# Binder edits at a helical face of Immunity protein 30

The binder covered a mostly helical surface of Immunity protein 30 from Proteiniclasticum, where methionine, aliphatic and aromatic side chains lay among charged ones. The binder itself was a 63-residue minibinder that met this surface with two helices.

Target sequence: MITVKDFFTYDSEVFLSGTEVYETLTVDSILNFDIELGKEGQEGSIIYFKIYYNILCLEKDFDKNKNEIGYLYHLLGYYTGMFYHPANGKDIGLSFLKKALTITNDDTVLKEIMVTITMLEGYP

Starting binder sequence: MSKLQRDLLALGERRHRAYEKFKRSGRERYPDDPEARRAYERFLEMTLLIGYQRLLRFIATLQ

Folding the sequences together gives this model.
Amino acid sequence: MITVKDFFTYDSEVFLSGTEVYETLTVDSILNFDIELGKEGQEGSIIYFKIYYNILCLEKDFDKNKNEIGYLYHLLGYYTGMFYHPANGKDIGLSFLKKALTITNDDTVLKEIMVTITMLEGYP
Amino acid sequence: MSKLQRDLLALGERRHRAYEKFKRSGRERYPDDPEARRAYERFLEMTLLIGYQRLLRFIATLQ
């Protein structure tokens, strides 16, 4: 099984597809890794970069990877909007969340997106 | 209460707990910049206060 550390290693050639996406990247695993970065005085930019790069790779075959793409756009929007440093994170995060909403038809992911958008839209 | 309402409440409670844990990491993230640390902690607290209350009101409208 691919680990979160292996995925977020800067020079890693690790690419997630299929069930690897759901098994490796969760709200909890991303936040736990962000906490470890914080202990080392590092920003969460690698989290944003690696997730977004993986989305772009999956988009090369959008029809095949549609659910994984929607899931990852939700994680990216959630992380960026609710945990990244405050400047512009709300608007950037909402943009990704709304994109995820147009892509996924998975009821579990839709519920997650609804929760995240509802919480974030009230933010100053 | 409906299954949908229960599912959304459970998601909200899980996120509330995640924010409590994450609040602590903000102190560690900005050890040399107290203003940045306070801004980050305020950002997380506002998410908890405002966002969670909005979610609870939304869930209540689903009846």

All structures and binding outcomes described here were computed rather than measured. Each candidate was made from the best design so far and compared with it, and its edits were carried forward only where stated. Residues belong to the binder unless marked as the target's.

## Leu8 to Asp, Arg42 to Ser

This candidate ranked worse than the start. Leu8, on the first helix, had rested against target Lys111, while Arg42, on the second, had no steady contact. Aspartate may have suited the lysine's hydrocarbon stem poorly, but no reliable pose was obtained.

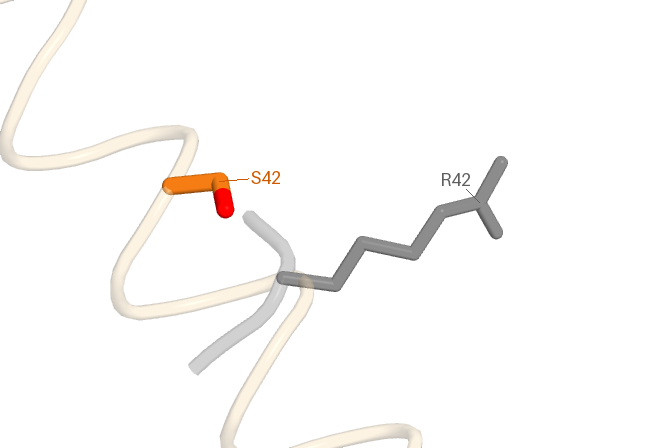
Arg42 to Ser, with no target residue near enough to draw; close-ups show old side chains gray, new ones orange and target residues blue. These views use one predicted model apiece and draw its polar contacts as dashes; the text counts only contacts that most of the models share.

## Leu11 to Lys, Leu44 to Tyr

Predicted affinity decreased. Leu11 had packed against target Lys111, Glu112 and Val115, whereas Leu44 only grazed target Met82. The candidate could not be placed with confidence; a charge beside the valine was one plausible cost.

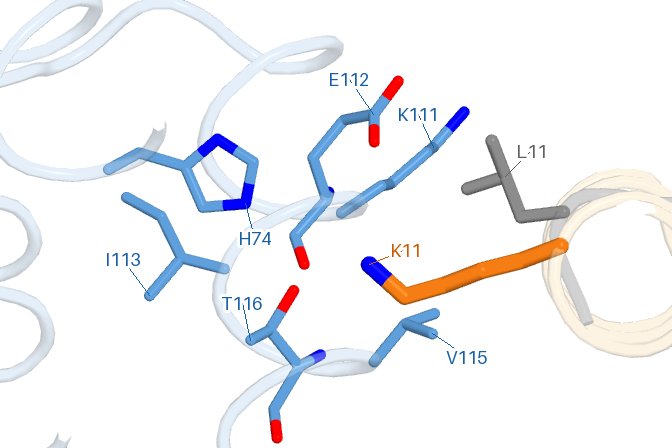
Leu11 to Lys, overlaid on the earlier pose near target Lys111, Glu112 and Val115.

## Ser25 to Tyr, Gly51 to Leu

By the model, this pair was less likely to bind. Ser25 had touched target Ile35, and Gly51 had just reached target Met119. Both edits added bulk and may have caused crowding, though the new contacts were uncertain.

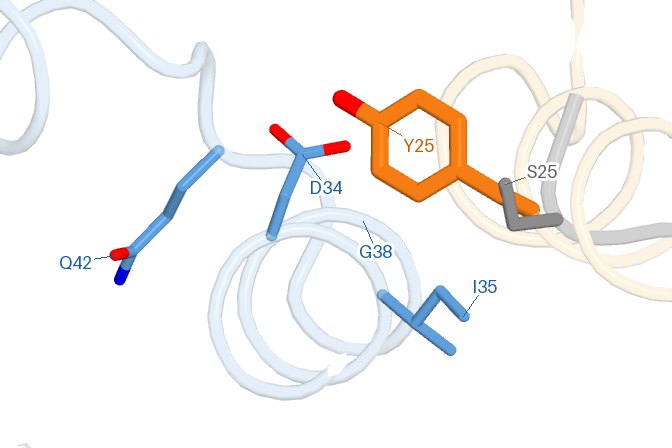
Ser25 to Tyr, overlaid on the earlier pose near target Asp34, Ile35 and Gly38.

## Arg29 to Glu, Gly51 to Pro

The candidate ranked lower than the start. Arg29 had formed a salt bridge and a backbone hydrogen bond with target Asp34, which glutamate would probably repel. Without a dependable pose, that effect could not be separated from placing proline near target Met119.

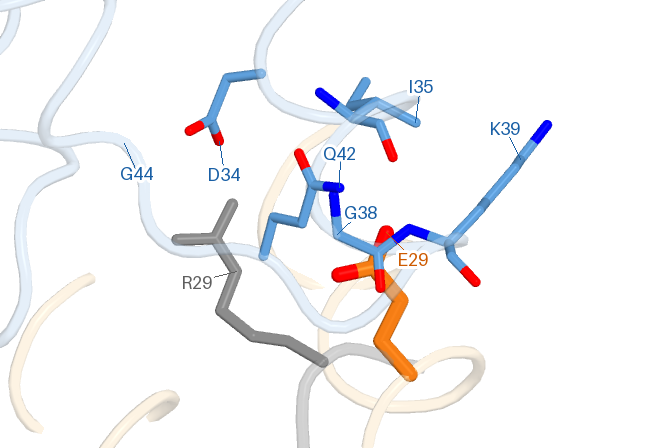
Arg29 to Glu, overlaid on the earlier pose near target Asp34, Gly38 and Lys39.

## Phe22 to Ile, Met46 to Ile, Phe58 to Gly

Together these edits were expected to hurt. Phe22 had covered target Leu31, Asp34, Ile35 and Phe83, and Phe58 had covered target Met114 and Thr118; Met46 had no steady partner. The pose was unresolved, but removing both rings presumably cost packing on both helices.

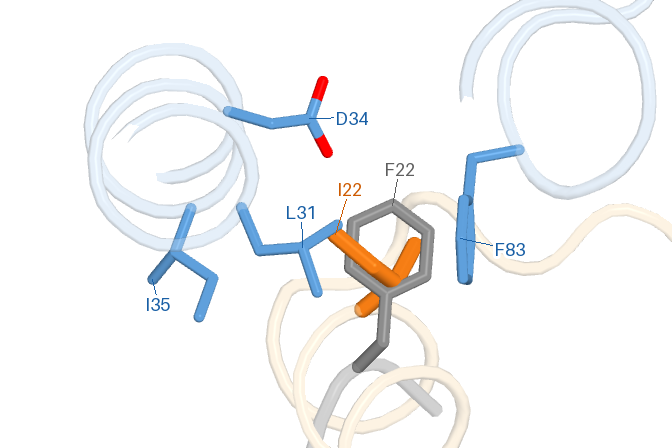
Phe22 to Ile beside target Leu31, Asp34, Ile35 and Phe83.

## Tyr30 to Ser, Thr47 to Val, Tyr52 to Arg

This combination ranked worse. Tyr30 sat in a loop without lasting target contact, Thr47 had leaned on target Tyr123, and Tyr52 had brushed target Met119. Losing the threonine hydroxyl or bringing charge near the methionine might have mattered, but no trustworthy pose emerged.

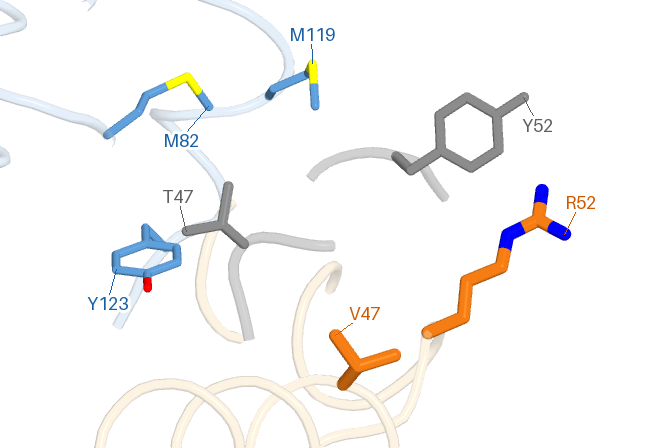
Thr47 to Val and Tyr52 to Arg, overlaid on the earlier pose near target Met82, Met119 and Tyr123.

## Leu4 to His, Glu28 to Ala, Gly51 to Ala

The model judged binding less likely. Leu4 had lain against target Lys111 and Glu28 against target Lys39, with Gly51 at the edge of target Met119. The new arrangement was uncertain, and the old contacts singled out no cause.

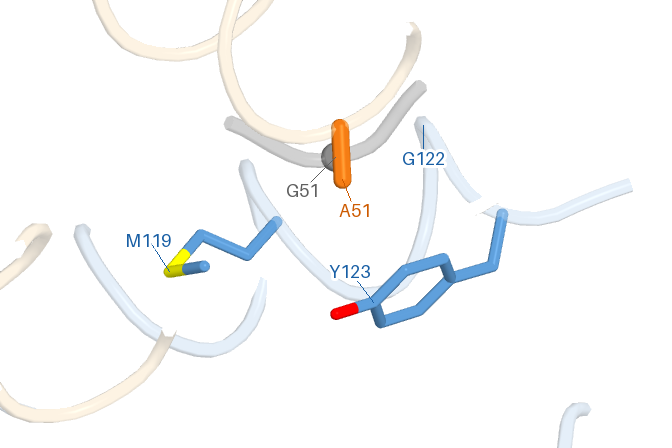
Gly51 to Ala beside target Met119, Gly122 and Tyr123.

## Ala18 to Phe, Thr47 to Ser, Gly51 to Pro

This candidate ranked far better and became the best design so far, with all three edits carried forward. Ala18 had scarcely reached target Leu31, whereas Phe18 spread across target Asp28, Leu31, Asn32 and Ile35. Pro51 packed against target Met82 and Met119, where glycine had offered almost nothing. Ser47 gave up the contact with target Tyr123 and only skimmed target Met82.

Elsewhere, Leu8 reached target Met114 and Arg15 gained a hydrogen bond to target His74. Tyr19 and Ser25 lost their packing on target Met82 and Ile35, respectively, and Arg29 lost its salt bridge. Filling two underused nonpolar sites probably outweighed those losses, although no edit was isolated. Pro51 had also appeared in a lower-ranked candidate with Glu29, so it did not guarantee a gain.

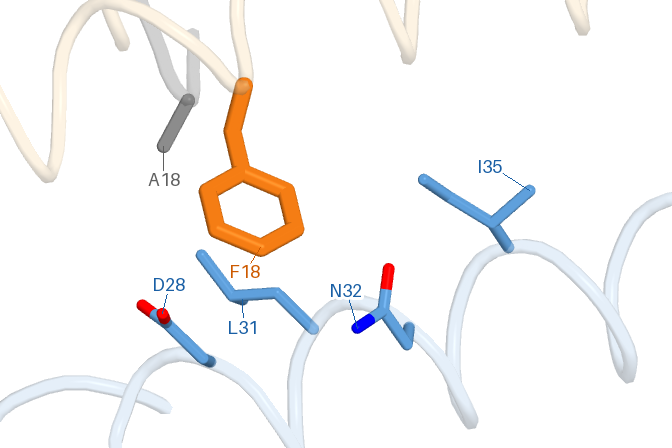
Ala18 to Phe beside target Asp28, Leu31, Asn32 and Ile35.

## Ser47 to Gln, Leu48 to Tyr, Arg54 to Lys

Against the new best design, predicted affinity decreased. Gln47 gained a hydrogen bond to the backbone of target Gly81. Tyr48 kept leucine's contact with target Phe83, added target Met82 and hydrogen-bonded to target Tyr78. Lys54 stayed on target Gly122 but lost arginine's bond to the backbone of target Met119. Arg29 regained its salt bridge, while Arg15 lost its bond to target His74. These mixed changes did not clearly explain the decline.

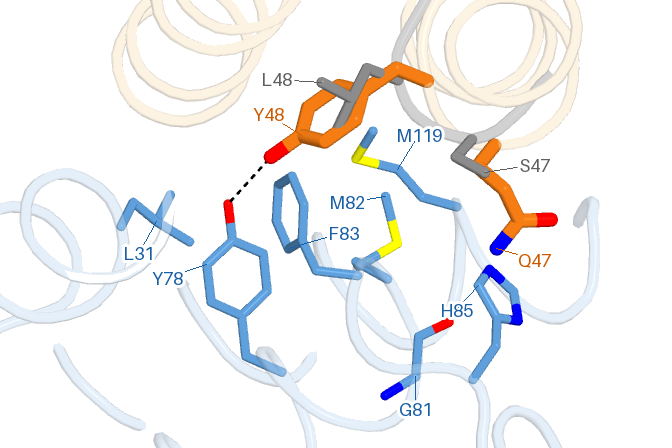
Leu48 to Tyr and Ser47 to Gln beside target Tyr78, Gly81, Met82 and Phe83.

## Phe18 to Tyr, Lys21 to Arg, Arg29 to Met

These edits ranked far worse. Lys21 had hydrogen-bonded to target Asn32, and Arg29 had touched target Gly38. A hydroxyl on the Phe18 ring may have fitted poorly near target Leu31, though the model settled on no pose to confirm it.

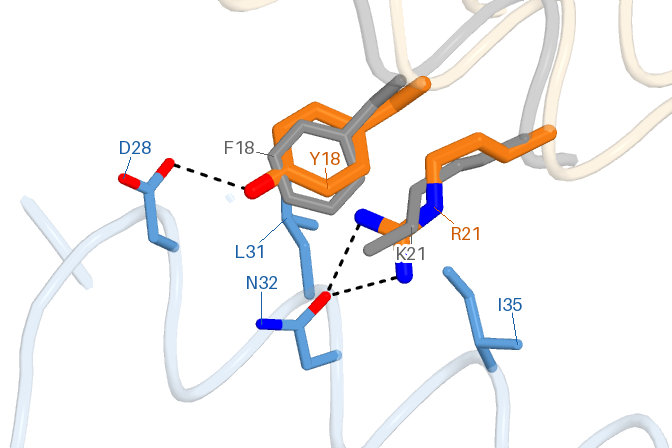
Phe18 to Tyr and Lys21 to Arg beside target Asp28, Leu31, Asn32 and Ile35.

## Arg15 to Tyr, Glu28 to Asp

Predicted affinity decreased sharply. Arg15 had formed a salt bridge with target Glu112 and hydrogen bonds to that residue's backbone and to target His74 and Thr116. Tyrosine was unlikely to reproduce this network, and the shorter Asp28 may have weakened a salt bridge to target Lys39. Neither new side chain could be located reliably.

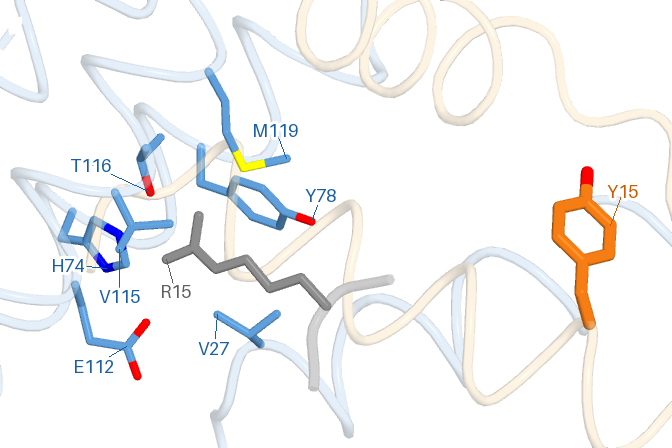
Arg15 to Tyr, overlaid on the earlier pose near target His74, Tyr78, Glu112 and Thr116.

## Asp7 to Glu, Lys21 to Thr

The pair ranked lower. Glu7 preserved the salt bridge to target Lys111 but not the packing against it. Thr21 still touched target Ile35 but lost the hydrogen bond to target Asn32, perhaps for lack of reach. Either loss could have contributed.

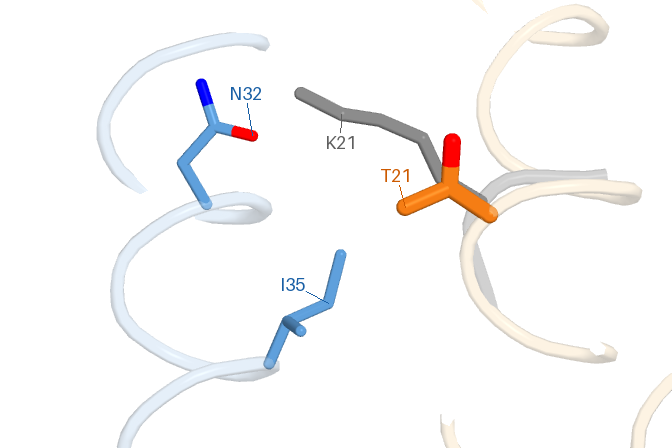
Lys21 to Thr beside target Asn32 and Ile35.

## Leu4 to Tyr, Phe18 to Leu, Pro51 to Val

By the model, this candidate was far less likely to bind. The edits altered Leu4 at target Lys111, the ring over target Leu31, and the proline against target Met82 and Met119. No convincing pose remained, suggesting that shape mattered as well as nonpolar character.

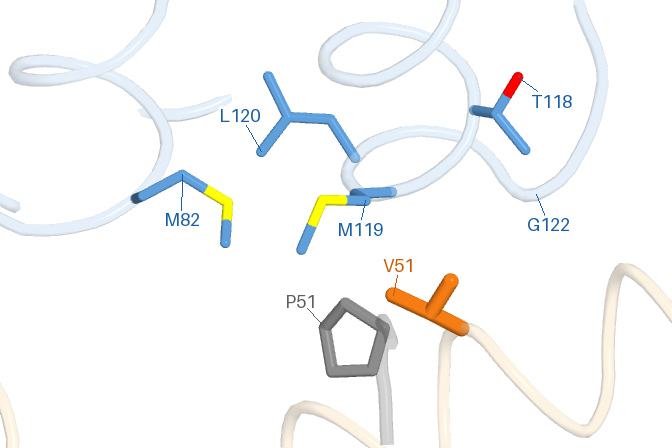
Pro51 to Val, overlaid on the earlier pose near target Met82, Met119 and Gly122.

## Phe18 to Ile, Lys21 to His

These edits were expected to hurt considerably. Both original residues had contacted target Asn32 and Ile35. Branched isoleucine probably covered less of that helix than the flat ring, and histidine lacked lysine's reach, although their placement was uncertain.

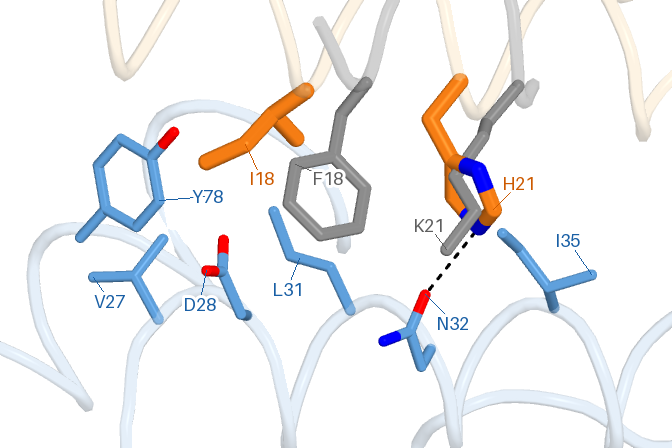
Phe18 to Ile and Lys21 to His beside target Asp28, Leu31, Asn32 and Ile35.

## Ser47 to Thr, Leu48 to Phe

Predicted affinity increased, and both edits were carried forward into the best design so far. The restored Thr47 packed against target Met82, hydrogen-bonded to target His85 and made a backbone hydrogen bond with target Tyr123. Phe48 retained leucine's contact with target Phe83 and extended to target Leu31.

Arg15 also reached target Met119 and Phe43 reached target Pro86, while Phe18 left target Ile35 and Glu28 lost its salt bridge. Fuller packing around target Met82 and Phe83 was a plausible reason for the gain, but the credit belonged to the pair.

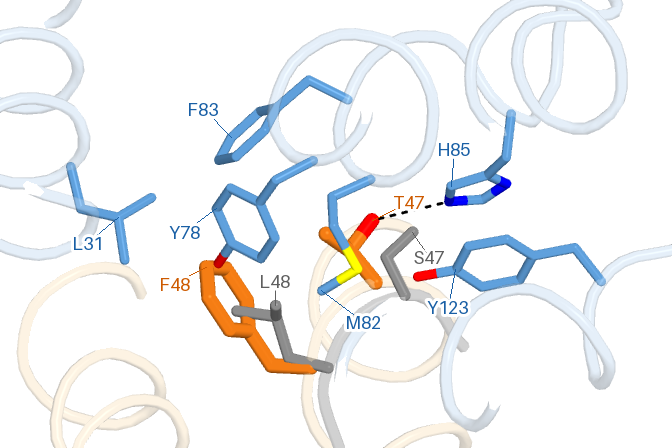
Ser47 to Thr and Leu48 to Phe beside target Leu31, Met82, Phe83, His85 and Tyr123.

## Leu8 to Arg, Arg29 to Asp

This candidate ranked far below the updated design. Leu8 had nestled against target Lys111, Met114 and Val115, and Arg29 against target Gly38. The pose became unreliable, possibly because Arg8 brought positive charge to a nonpolar patch beside a lysine.

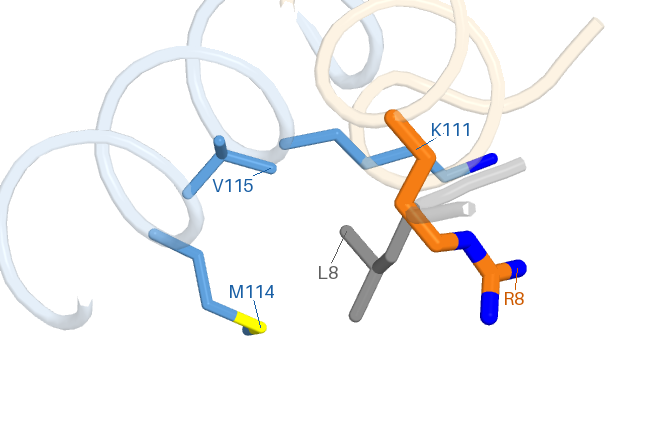
Leu8 to Arg, overlaid on the earlier pose near target Lys111, Met114 and Val115.

## Leu4 to His, Arg29 to Glu, Leu55 to Glu

Binding became much less likely, by the model. Leu55 had covered target Val115, Thr118 and Met119, where burying a carboxylate would probably be costly. Contacts with target Lys111 and Gly38 were also at stake, and no firm pose distinguished the effects.

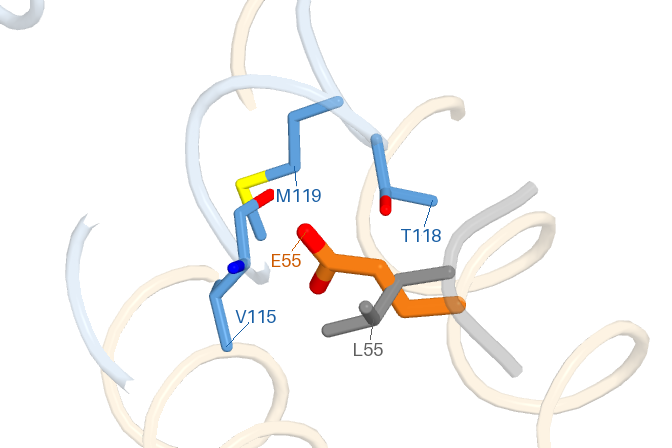
Leu55 to Glu, overlaid on the earlier pose near target Val115, Thr118 and Met119.

## Leu8 to Met, Phe18 to Asp, Arg29 to Lys

The combination ranked far worse. Met8 and Lys29 were conservative replacements, whereas Asp18 put a short acid where a ring had covered target Asp28, Leu31 and Asn32. Lost packing and charge repulsion were plausible, though the new contacts were unresolved.

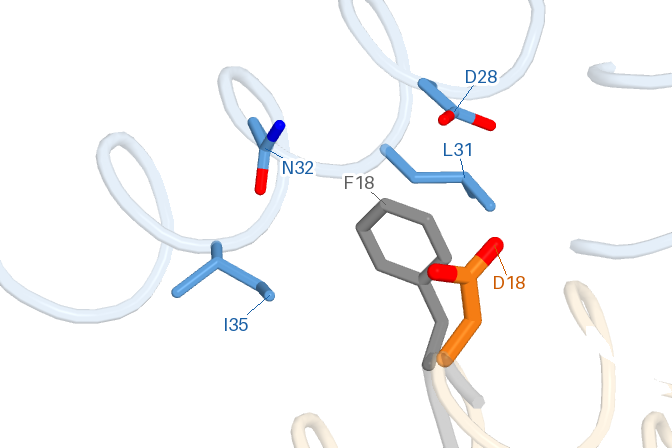
Phe18 to Asp, overlaid on the earlier pose near target Asp28, Leu31 and Asn32.

## Leu8 to Val, Phe18 to Met, Arg54 to Ser

A large decrease in predicted affinity followed. The edits shortened the side chains facing target Met114 and Gly122 and replaced the ring over target Leu31 with a flexible chain. Packing may have thinned at all three sites, but the model gave no dependable placement.

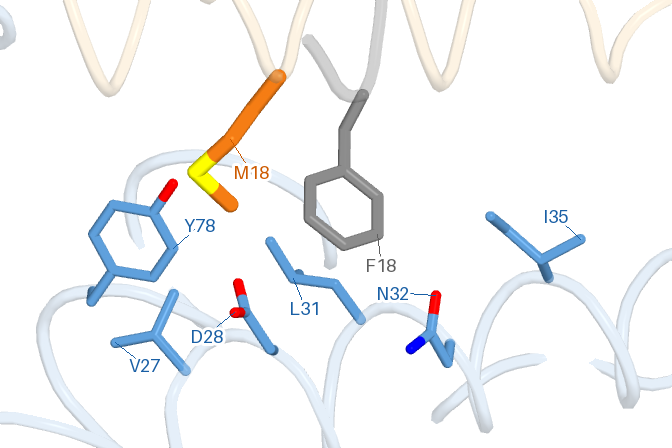
Phe18 to Met beside target Asp28, Leu31, Asn32 and Ile35.

## Ala18 to Phe, Leu48 to Phe and Gly51 to Pro together

The best design overall was the candidate made by Ser47 to Thr and Leu48 to Phe. It differed from the start at Phe18, Phe48 and Pro51, ranked far better, and had a confidently predicted interface.

Final binder sequence: MSKLQRDLLALGERRHRFYEKFKRSGRERYPDDPEARRAYERFLEMTFLIPYQRLLRFIATLQ

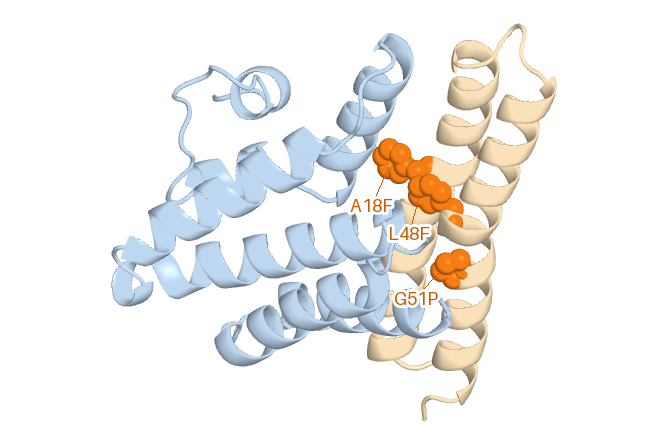
The final complex, with the target pale blue, the binder pale orange and side chains that differ from the start as orange spheres.

On the first helix, the predictions favored phenylalanines at 18 and 22 around target Leu31, and leucines at 4, 8 and 11 along the target's Lys111 to Val115 stretch. Charged side chains complemented this packing: Asp7 at target Lys111, Arg14 at target Asp28, Arg15 at target Glu112 and Thr116, and Lys21 at target Asn32.

On the second helix, they favored Phe43 and Phe48 against target Phe83, a small, hydrogen-bonding Thr47 by target His85, and compact Pro51 against target Met119. Nonpolar Leu55 and Phe58 covered the area around target Thr118.

The predictions disfavored candidates with charge at binder positions 8, 11, 18 or 55, and those that lost Arg15. Every candidate that replaced Phe18 ranked far worse, even with tyrosine or another nonpolar residue. Since edits always came in groups, these preferences were inferences from combinations.